Interviewer: A tyrosine stands at the start of a helix in this site, with two more tyrosines, a valine and some charged side chains nearby. The target is a PadR N-terminal domain-containing transcription regulator from Bacillales.

Its sequence is: MDRTSLIKGHLEMCVLSILSKKKSYGYEIMKELEVHNLKLKGVGSIYPILTKLKIQEWVNTYQEVTDSGKVRIYYEINENGKIRLEKKINEWLELQSDIQTLLKSGLKGDLLK

The starting three-helix minibinder is: SRFDELTGDEQYFYHVVEQHQGPDAAEEYADWYLEEARPNAPSREAMDAAARRFIDRVEAEDQ

Here is the predicted structure of the unmutated complex.
Amino acid sequence: MDRTSLIKGHLEMCVLSILSKKKSYGYEIMKELEVHNLKLKGVGSIYPILTKLKIQEWVNTYQEVTDSGKVRIYYEINENGKIRLEKKINEWLELQSDIQTLLKSGLKGDLLK
Amino acid sequence: SRFDELTGDEQYFYHVVEQHQGPDAAEEYADWYLEEARPNAPSREAMDAAARRFIDRVEAEDQ
Repeated sequence: MDRTSLIKGHLEMCVLSILSKKKSYGYEIMKELEVHNLKLKGVGSIYPILTKLKIQEWVNTYQEVTDSGKVRIYYEINENGKIRLEKKINEWLELQSDIQTLLKSGLKGDLLK
Repeated sequence: SRFDELTGDEQYFYHVVEQHQGPDAAEEYADWYLEEARPNAPSREAMDAAARRFIDRVEAEDQ
């Protein structure tokens, strides 16, 4: 199962959290998600997320040039992004708690008998 | 620019590369894709894999 489909609508929160620790670029962000078992289906999945974050003004971007002369587009969370991140974390925790309560009240009761 | 030789889905991944590594890299990707990768990229998933291979190659060169 694609684990990222389970958190649809909250993957932006995960990316903002990565960026809250340090500025980063798309490839690096994708690799960090994989470390947490949130492997994206492909590179086509990360860049629409980053584009939305930029359009919403939750991040700023700038260019760096690598040693080989290639360009990287870096993303850096801004104050609006930090506010958004906090809001999304709270929404996620509430959702998680509500779903967990529902599941425990039905299935767990049957299994404990 | 070889962008106009790409189909809609192929143009999408051109822009993915552009957003990652800028317009010069996107043109390199288009050249490479049309000459080498296109015959093995009949689906959107295969096009994504081709773009990823290109991006991975560039990242490896910078390490």

What are we judging by?

Designer: Every structure and binding effect here is computed, and none is measured.

Interviewer: What happens with p.Tyr12Phe + p.Gln19Ala + p.His20Met + p.Gln21Glu?

Designer: A large predicted loss. In the starting binder's first helix, Tyr12 hydrogen-bonds to the target's Gly44 backbone, Gln19 to its Thr51, and His20 rests against its Gly26 and Tyr27. The mutant has no reliable pose, so no single replacement can be blamed.

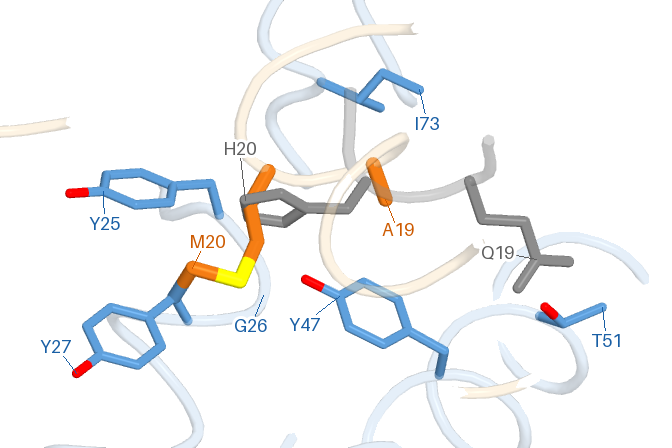
Binder p.His20Met + p.Gln19Ala near target Tyr27, Tyr47 and Thr51, with old side chains gray, new ones orange and target residues blue. Each close-up shows one of several predicted models, with close polar atoms joined by dashes; a bond that most other predictions lack is treated as absent in the text.

Interviewer: And p.Glu59Gln alone?

Designer: Predicted affinity is much lower. Glu59, in the binder's third helix, forms a salt bridge with target Arg72, hydrogen-bonds to Tyr25 and touches Tyr27. Glutamine is similar in size but neutral, which suggests the charge matters, though the mutant's placement is uncertain.

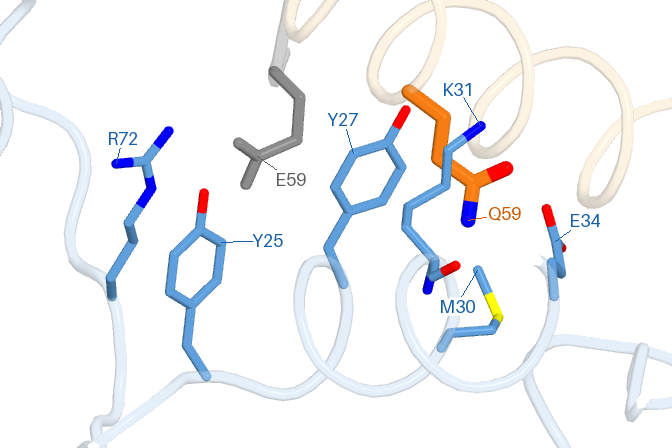
Binder p.Glu59Gln, overlaid on the earlier pose, near target Tyr25, Tyr27 and Arg72.

Interviewer: What about p.Arg52Lys + p.Glu59Arg?

Designer: It ranks far worse, without a dependable pose. The binder's third-helix Arg52 pairs with target Glu34, and lysine keeps that charge with less reach. Arginine at 59 could repel target Arg72, but the two effects are inseparable.

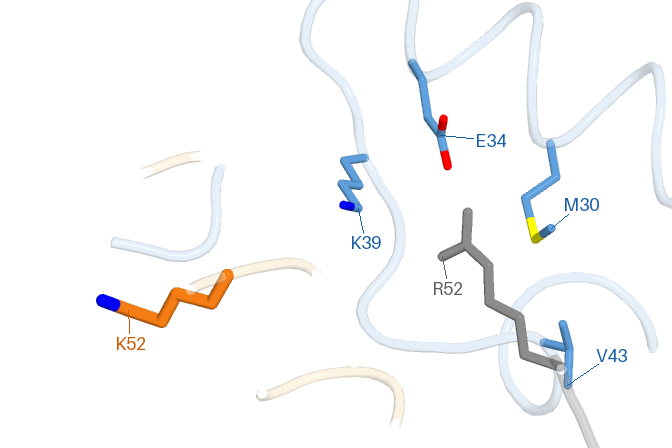
Binder p.Arg52Lys, overlaid on the earlier pose, near target Glu34, Lys39 and Val43.

Interviewer: How does p.Tyr12Phe + p.Ile55Val + p.Val58Ile + p.Glu59Arg fare?

Designer: Predicted binding is sharply reduced, and the docking is unresolved. Besides reversing the charge at 59, it shortens the binder's Ile55, which sits on target Tyr27 and Val43, and enlarges Val58 beside target Lys70.

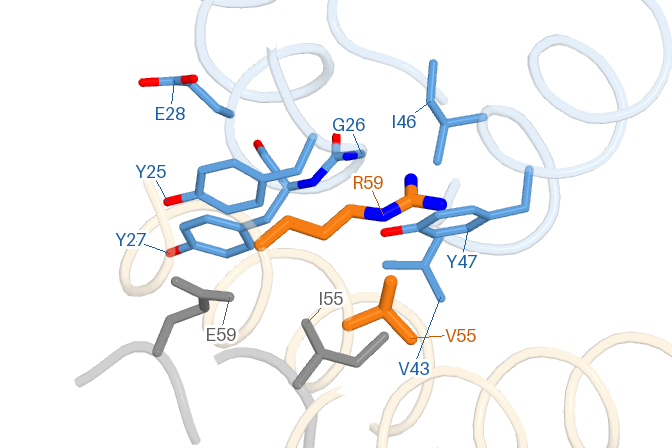
Binder p.Glu59Arg + p.Ile55Val, overlaid on the earlier pose, near target Tyr25, Tyr27 and Val43.

Interviewer: Take p.Phe13Leu + p.Glu28Phe + p.Ile55Ala + p.Asp56Ser.

Designer: That is expected to hurt badly. The binder gives up second-helix Glu28, which pairs with target Lys70, along with Ile55's bulk and Asp56, a hydrogen-bond partner of target Tyr27. Phe13 only grazes the target. No credible pose shows which matters.

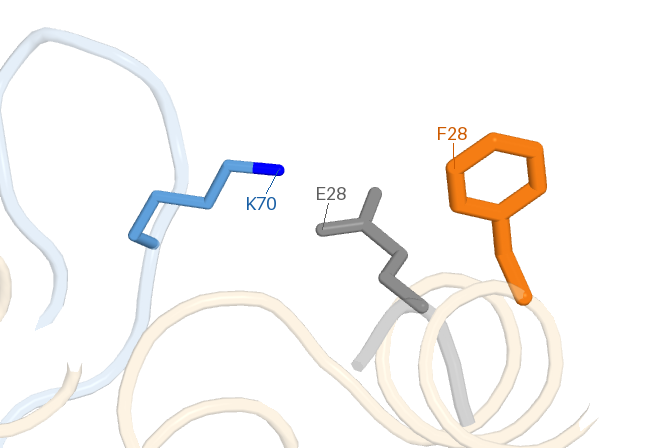
Binder p.Glu28Phe, overlaid on the earlier pose, beside target Lys70.

Interviewer: And p.Tyr12Leu + p.Glu59Thr?

Designer: The predicted loss is large, with no settled pose. Leucine lacks the hydroxyl that reaches target Gly44, and threonine is probably too short and neutral to engage target Arg72.

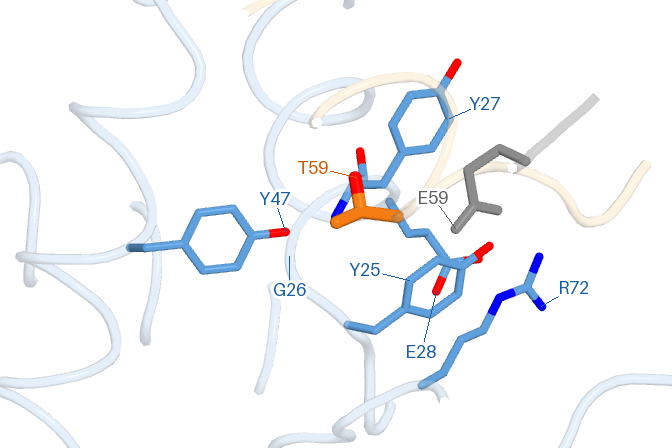
Binder p.Glu59Thr, overlaid on the earlier pose, near target Tyr25, Tyr27 and Arg72.

Interviewer: What of p.Tyr12Phe + p.Gln19Met + p.Arg52Ala + p.Glu59Pro?

Designer: It ranks worse. Both third-helix salt-bridge partners go, methionine is poorly suited to bonding with target Thr51, and proline may distort the helix. With the pose uncertain, these remain possibilities.

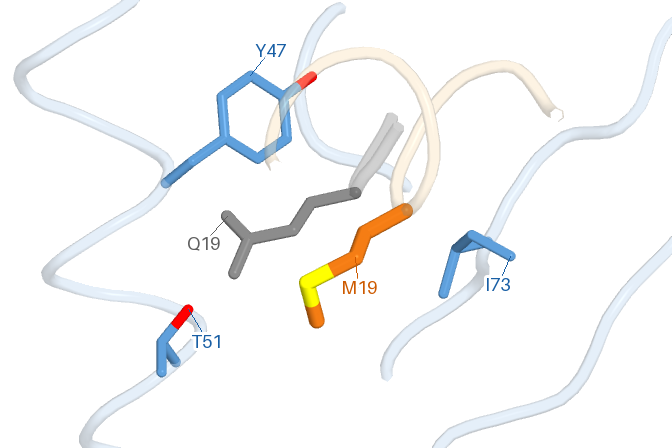
Binder p.Gln19Met, overlaid on the earlier pose, near target Tyr47 and Thr51.

Interviewer: How about p.Arg52Ile by itself?

Designer: Predicted affinity is lower, and the placement is unreliable. Arginine lies near the like charges of target Lys31 and Lys39, but also touches Val43 and pairs with Glu34. Its long, charged side chain apparently earns more than it costs. The starting design remains the current lead.

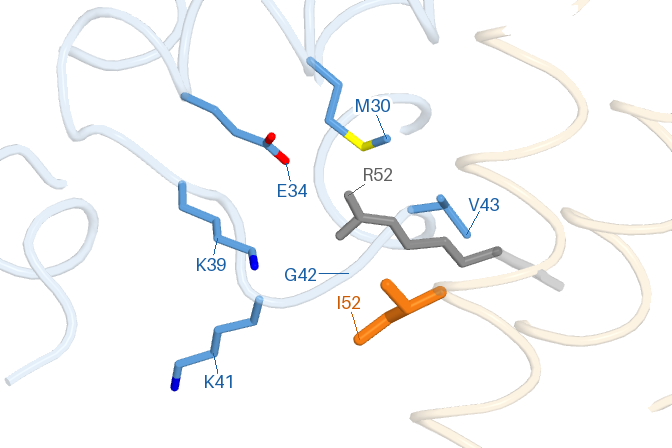
Binder p.Arg52Ile, overlaid on the earlier pose, near target Glu34, Lys39 and Val43.

Interviewer: What happens with p.Tyr12Phe + p.Ile55Leu?

Designer: A predicted gain, and the mutant becomes the current lead. Phe12 trades the hydrogen bond for packing against target Gly44 and Pro48. Leu55 keeps target Tyr27 and Val43, while the binder's Asp48, Asp56 and Glu59 add packing and Val58 leaves target Lys70. Leucine may seat the third helix better, but the credit belongs to the pair.

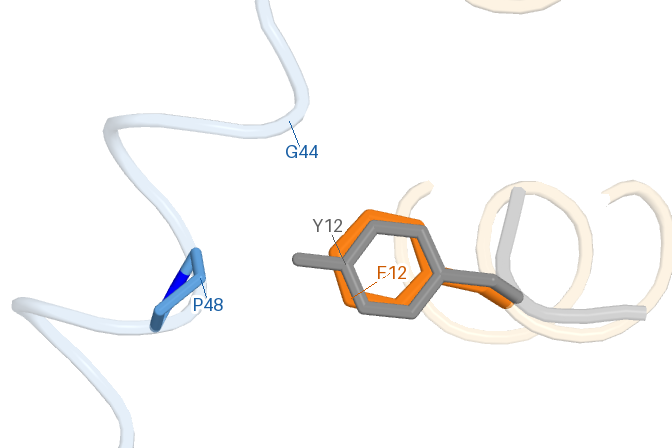
Binder p.Tyr12Phe beside target Gly44 and Pro48.

Interviewer: And p.His20Met on that background?

Designer: Predicted binding is improved, so it is carried forward. In the preceding lead, His20 lies among target Tyr25, Tyr27 and Tyr47, hydrogen-bonding to the last. Met20 packs against target Gly26, Tyr27, Met30 and Ile46, and its backbone bonds to those of Gly26 and Tyr27. A flexible, nonpolar chain seems to fit this greasy recess better than a polar ring.

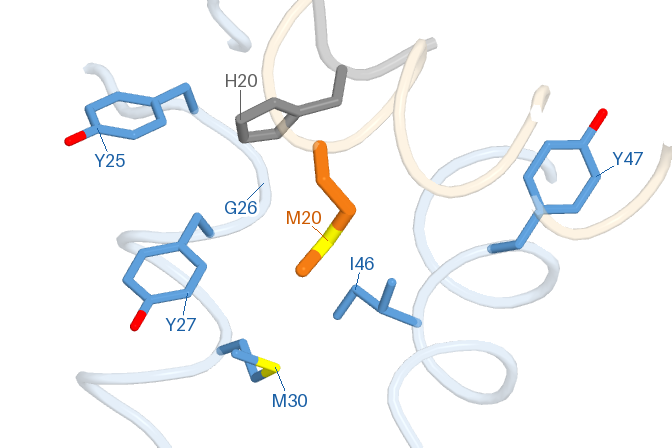
Binder p.His20Met among target Gly26, Tyr27, Met30 and Ile46.

Interviewer: What does p.Asp24Glu + p.Leu55Ile do?

Designer: It ranks far worse than the current lead, with no trustworthy pose. The binder's second-helix Asp24 bonds to the target's Val71 backbone, and an extra carbon could misplace that acid. Isoleucine also changes the branching against target Tyr27 and Val43. Either could be responsible.

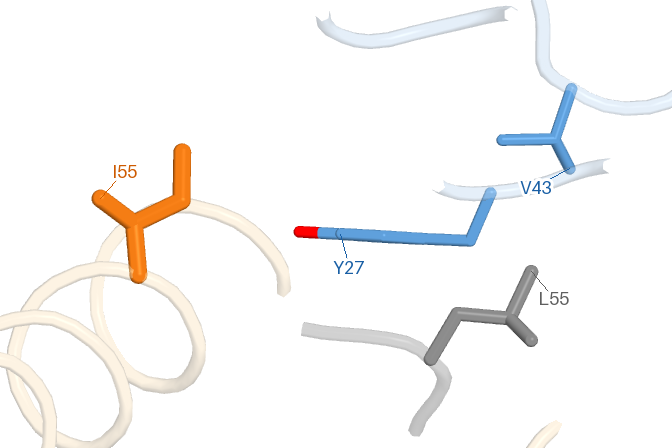
Binder p.Leu55Ile, overlaid on the earlier pose, beside target Tyr27 and Val43.

Interviewer: And p.Val16Ile + p.Pro23Leu?

Designer: Predicted affinity is far lower. First-helix Ile16 keeps valine's partners, target Val43, Gly44 and Tyr47, but second-helix Leu23 loses proline's hold on target Val71 and Ile73. The binder's His15 and Gln19 also lose contacts around target Tyr47. Extra bulk or lost rigidity may shift the helices.

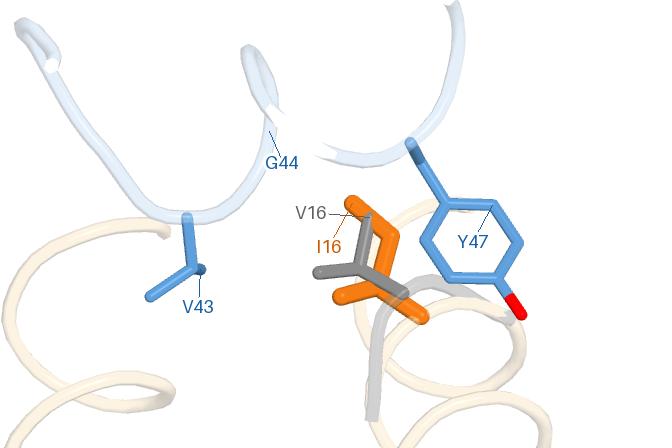
Binder p.Val16Ile against target Val43, Gly44 and Tyr47.

Interviewer: How does p.His15Phe + p.Gln19Leu do?

Designer: It is expected to hurt greatly. Both first-helix residues lean on target Tyr47, and Gln19 bonds to its backbone and to Thr51. Two sizeable hydrophobic replacements remove those polar groups and might crowd the ring, but no firm pose confirms this.

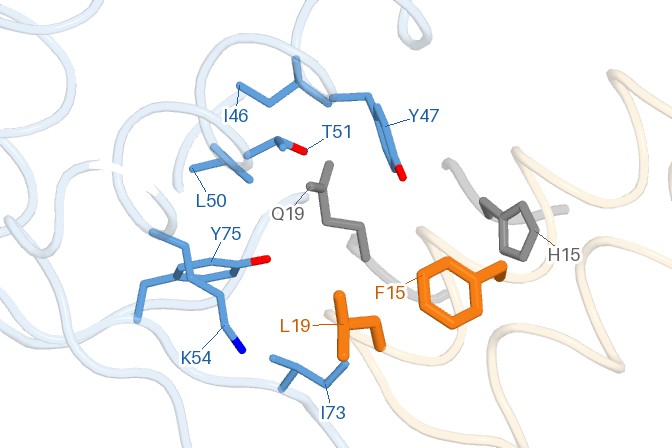
Binder p.Gln19Leu + p.His15Phe, overlaid on the earlier pose, near target Tyr47, Leu50 and Thr51.

Interviewer: What about p.Phe3Tyr + p.Glu18Gln + p.Gln19Ala + p.Gln21Glu?

Designer: This is a predicted gain, and all four enter the current lead. Glu21 turns a hydrogen bond with target Arg72 into a salt bridge, keeping its backbone bond to Ile73. Ala19 gives up glutamine's bonds but still touches target Tyr47, and its backbone bonds to Tyr75. Binder positions 3 and 18 make little or no contact. No replacement is isolated, and Ala19 and Glu21 also appear in the first mutant, so background evidently matters.

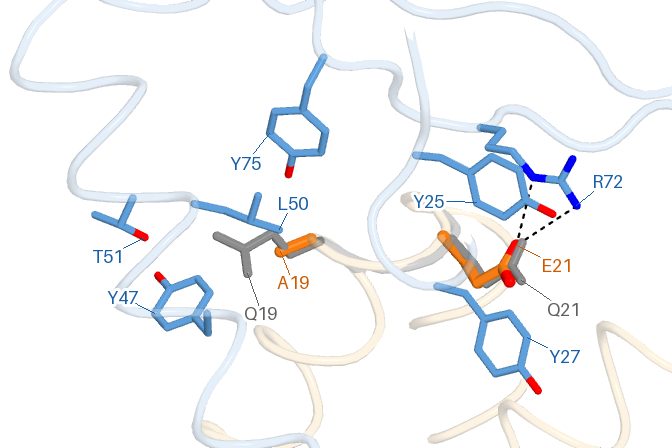
Binder p.Gln19Ala + p.Gln21Glu near target Tyr47, Arg72 and Tyr75.

Interviewer: And p.Gln18Ala + p.Pro23Asn + p.Asp24Tyr + p.Asp48Ile?

Designer: Predicted binding is heavily reduced, and no convincing pose emerges. The binder loses Pro23 and two aspartates that grip target backbone: Asp24 at Val71, and third-helix Asp48 at Val43 and Gly44. Tyrosine and isoleucine are unlikely to reproduce those short-range bonds.

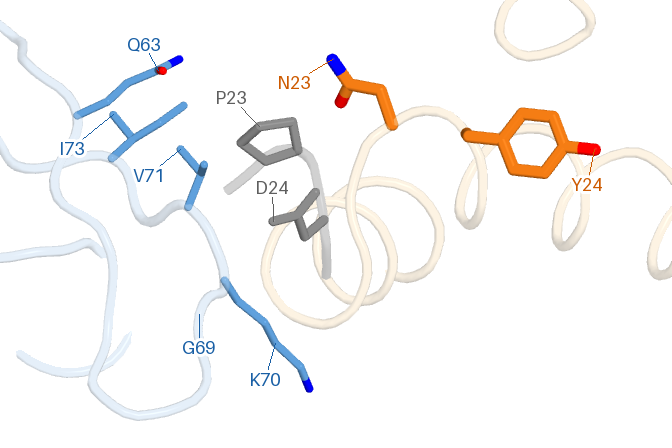
Binder p.Asp24Tyr + p.Pro23Asn, overlaid on the earlier pose, near target Lys70, Val71 and Ile73.

Interviewer: Take p.Asp56Tyr + p.Glu59His.

Designer: The mutant ranks worse. Tyr56 only brushes target Tyr27, where aspartate makes a hydrogen bond. His59 still packs on target Tyr25 and Tyr27 but loses the Tyr25 hydrogen bond and Arg72 salt bridge. Ring packing seems a poor substitute for these acids.

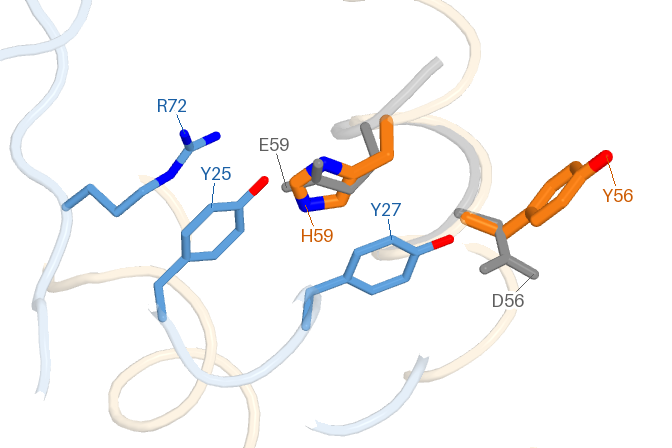
Binder p.Glu59His + p.Asp56Tyr near target Tyr25, Tyr27 and Arg72.

Interviewer: What does p.Met47Ile do?

Designer: It brings a large predicted loss and an uncertain pose. The binder's Met47 has no consistent target contact, so contacts don't explain this. A beta-branched residue might disturb the third helix or its packing.

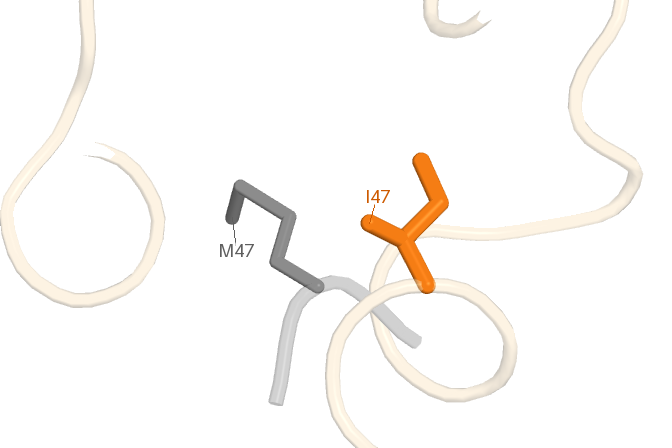
Binder p.Met47Ile, overlaid on the earlier pose, with no target residue close enough to draw.

Interviewer: And p.Phe13Tyr + p.Ala19Glu + p.Glu21Leu + p.Glu28Asn?

Designer: Predicted affinity is much lower. Glu19 gains a salt bridge with target Lys54, but Leu21 loses the Arg72 salt bridge and Ile73 backbone bond, and Asn28 lets go of target Lys70. Tyr13 stays peripheral. The binder's Met20, Pro23 and Asp24 also shed contacts, suggesting that this whole stretch loosens.

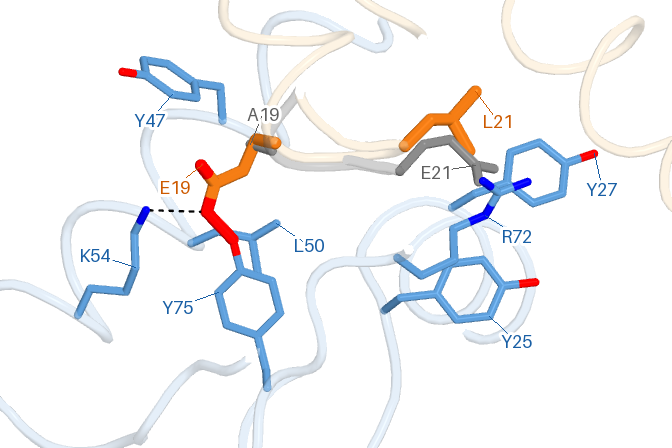
Binder p.Ala19Glu + p.Glu21Leu near target Tyr47, Lys54, Arg72 and Tyr75.

Interviewer: What about p.Phe12Tyr + p.Glu21Gln?

Designer: Predicted binding is essentially unchanged, so the current lead stays. Tyr12 regains its bond to target Gly44 and keeps touching Tyr47. Gln21 hydrogen-bonds to target Arg72 and retains the Ile73 backbone bond, while Glu59's salt bridge disappears. Unless the effects cancel, neither Phe12 nor Glu21 is essential, and this background tolerates losing those Arg72 salt bridges.

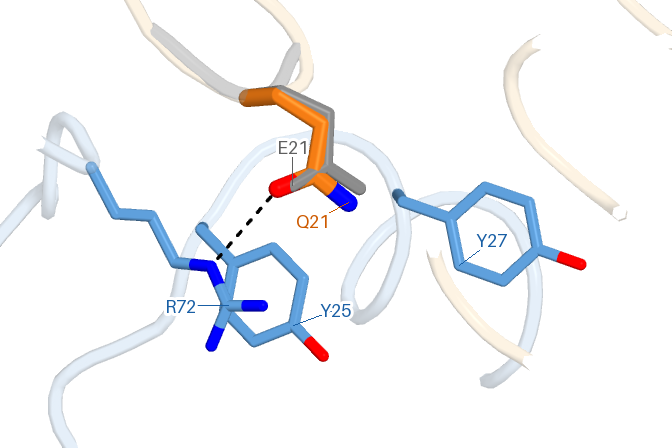
Binder p.Glu21Gln near target Tyr25, Tyr27 and Arg72.

Interviewer: Which design comes out best overall?

Designer: The one carrying p.Phe3Tyr + p.Tyr12Phe + p.Glu18Gln + p.Gln19Ala + p.His20Met + p.Gln21Glu + p.Ile55Leu. It ranks far better than the start, with a confidently predicted interface.

Its sequence is: SRYDELTGDEQFFYHVVQAMEGPDAAEEYADWYLEEARPNAPSREAMDAAARRFLDRVEAEDQ

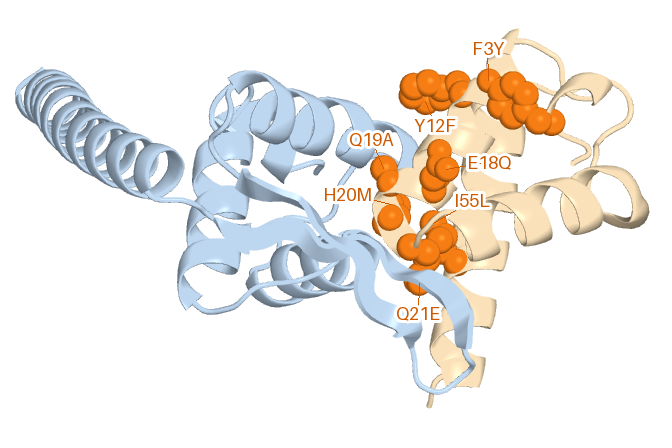
The final complex, with the target pale blue, the binder pale orange and side chains that differ from the start as orange spheres.

Interviewer: So what does this target want from a binder?

Designer: The predictions favor a nonpolar center: binder Met20 against target Tyr27, Met30 and Ile46, Leu55 on Tyr27 and Val43, and Val16, Ala19 and an aromatic residue at 12 around Tyr47. Along the target's strand, they favor binder Pro23 and glutamate or glutamine at 21.

Around that center, they favor binder Glu59 facing target Tyr25 and Arg72, and Arg52 reaching Glu34, both supported by single replacements. Short acids at 24, 48 and 56 and glutamate at 28 look useful, though that evidence comes from combined replacements. They argue against removing the acid at 59, trading polar anchors for bulky hydrophobic side chains, and assuming that a residue away from the interface, such as binder Met47, is free to change.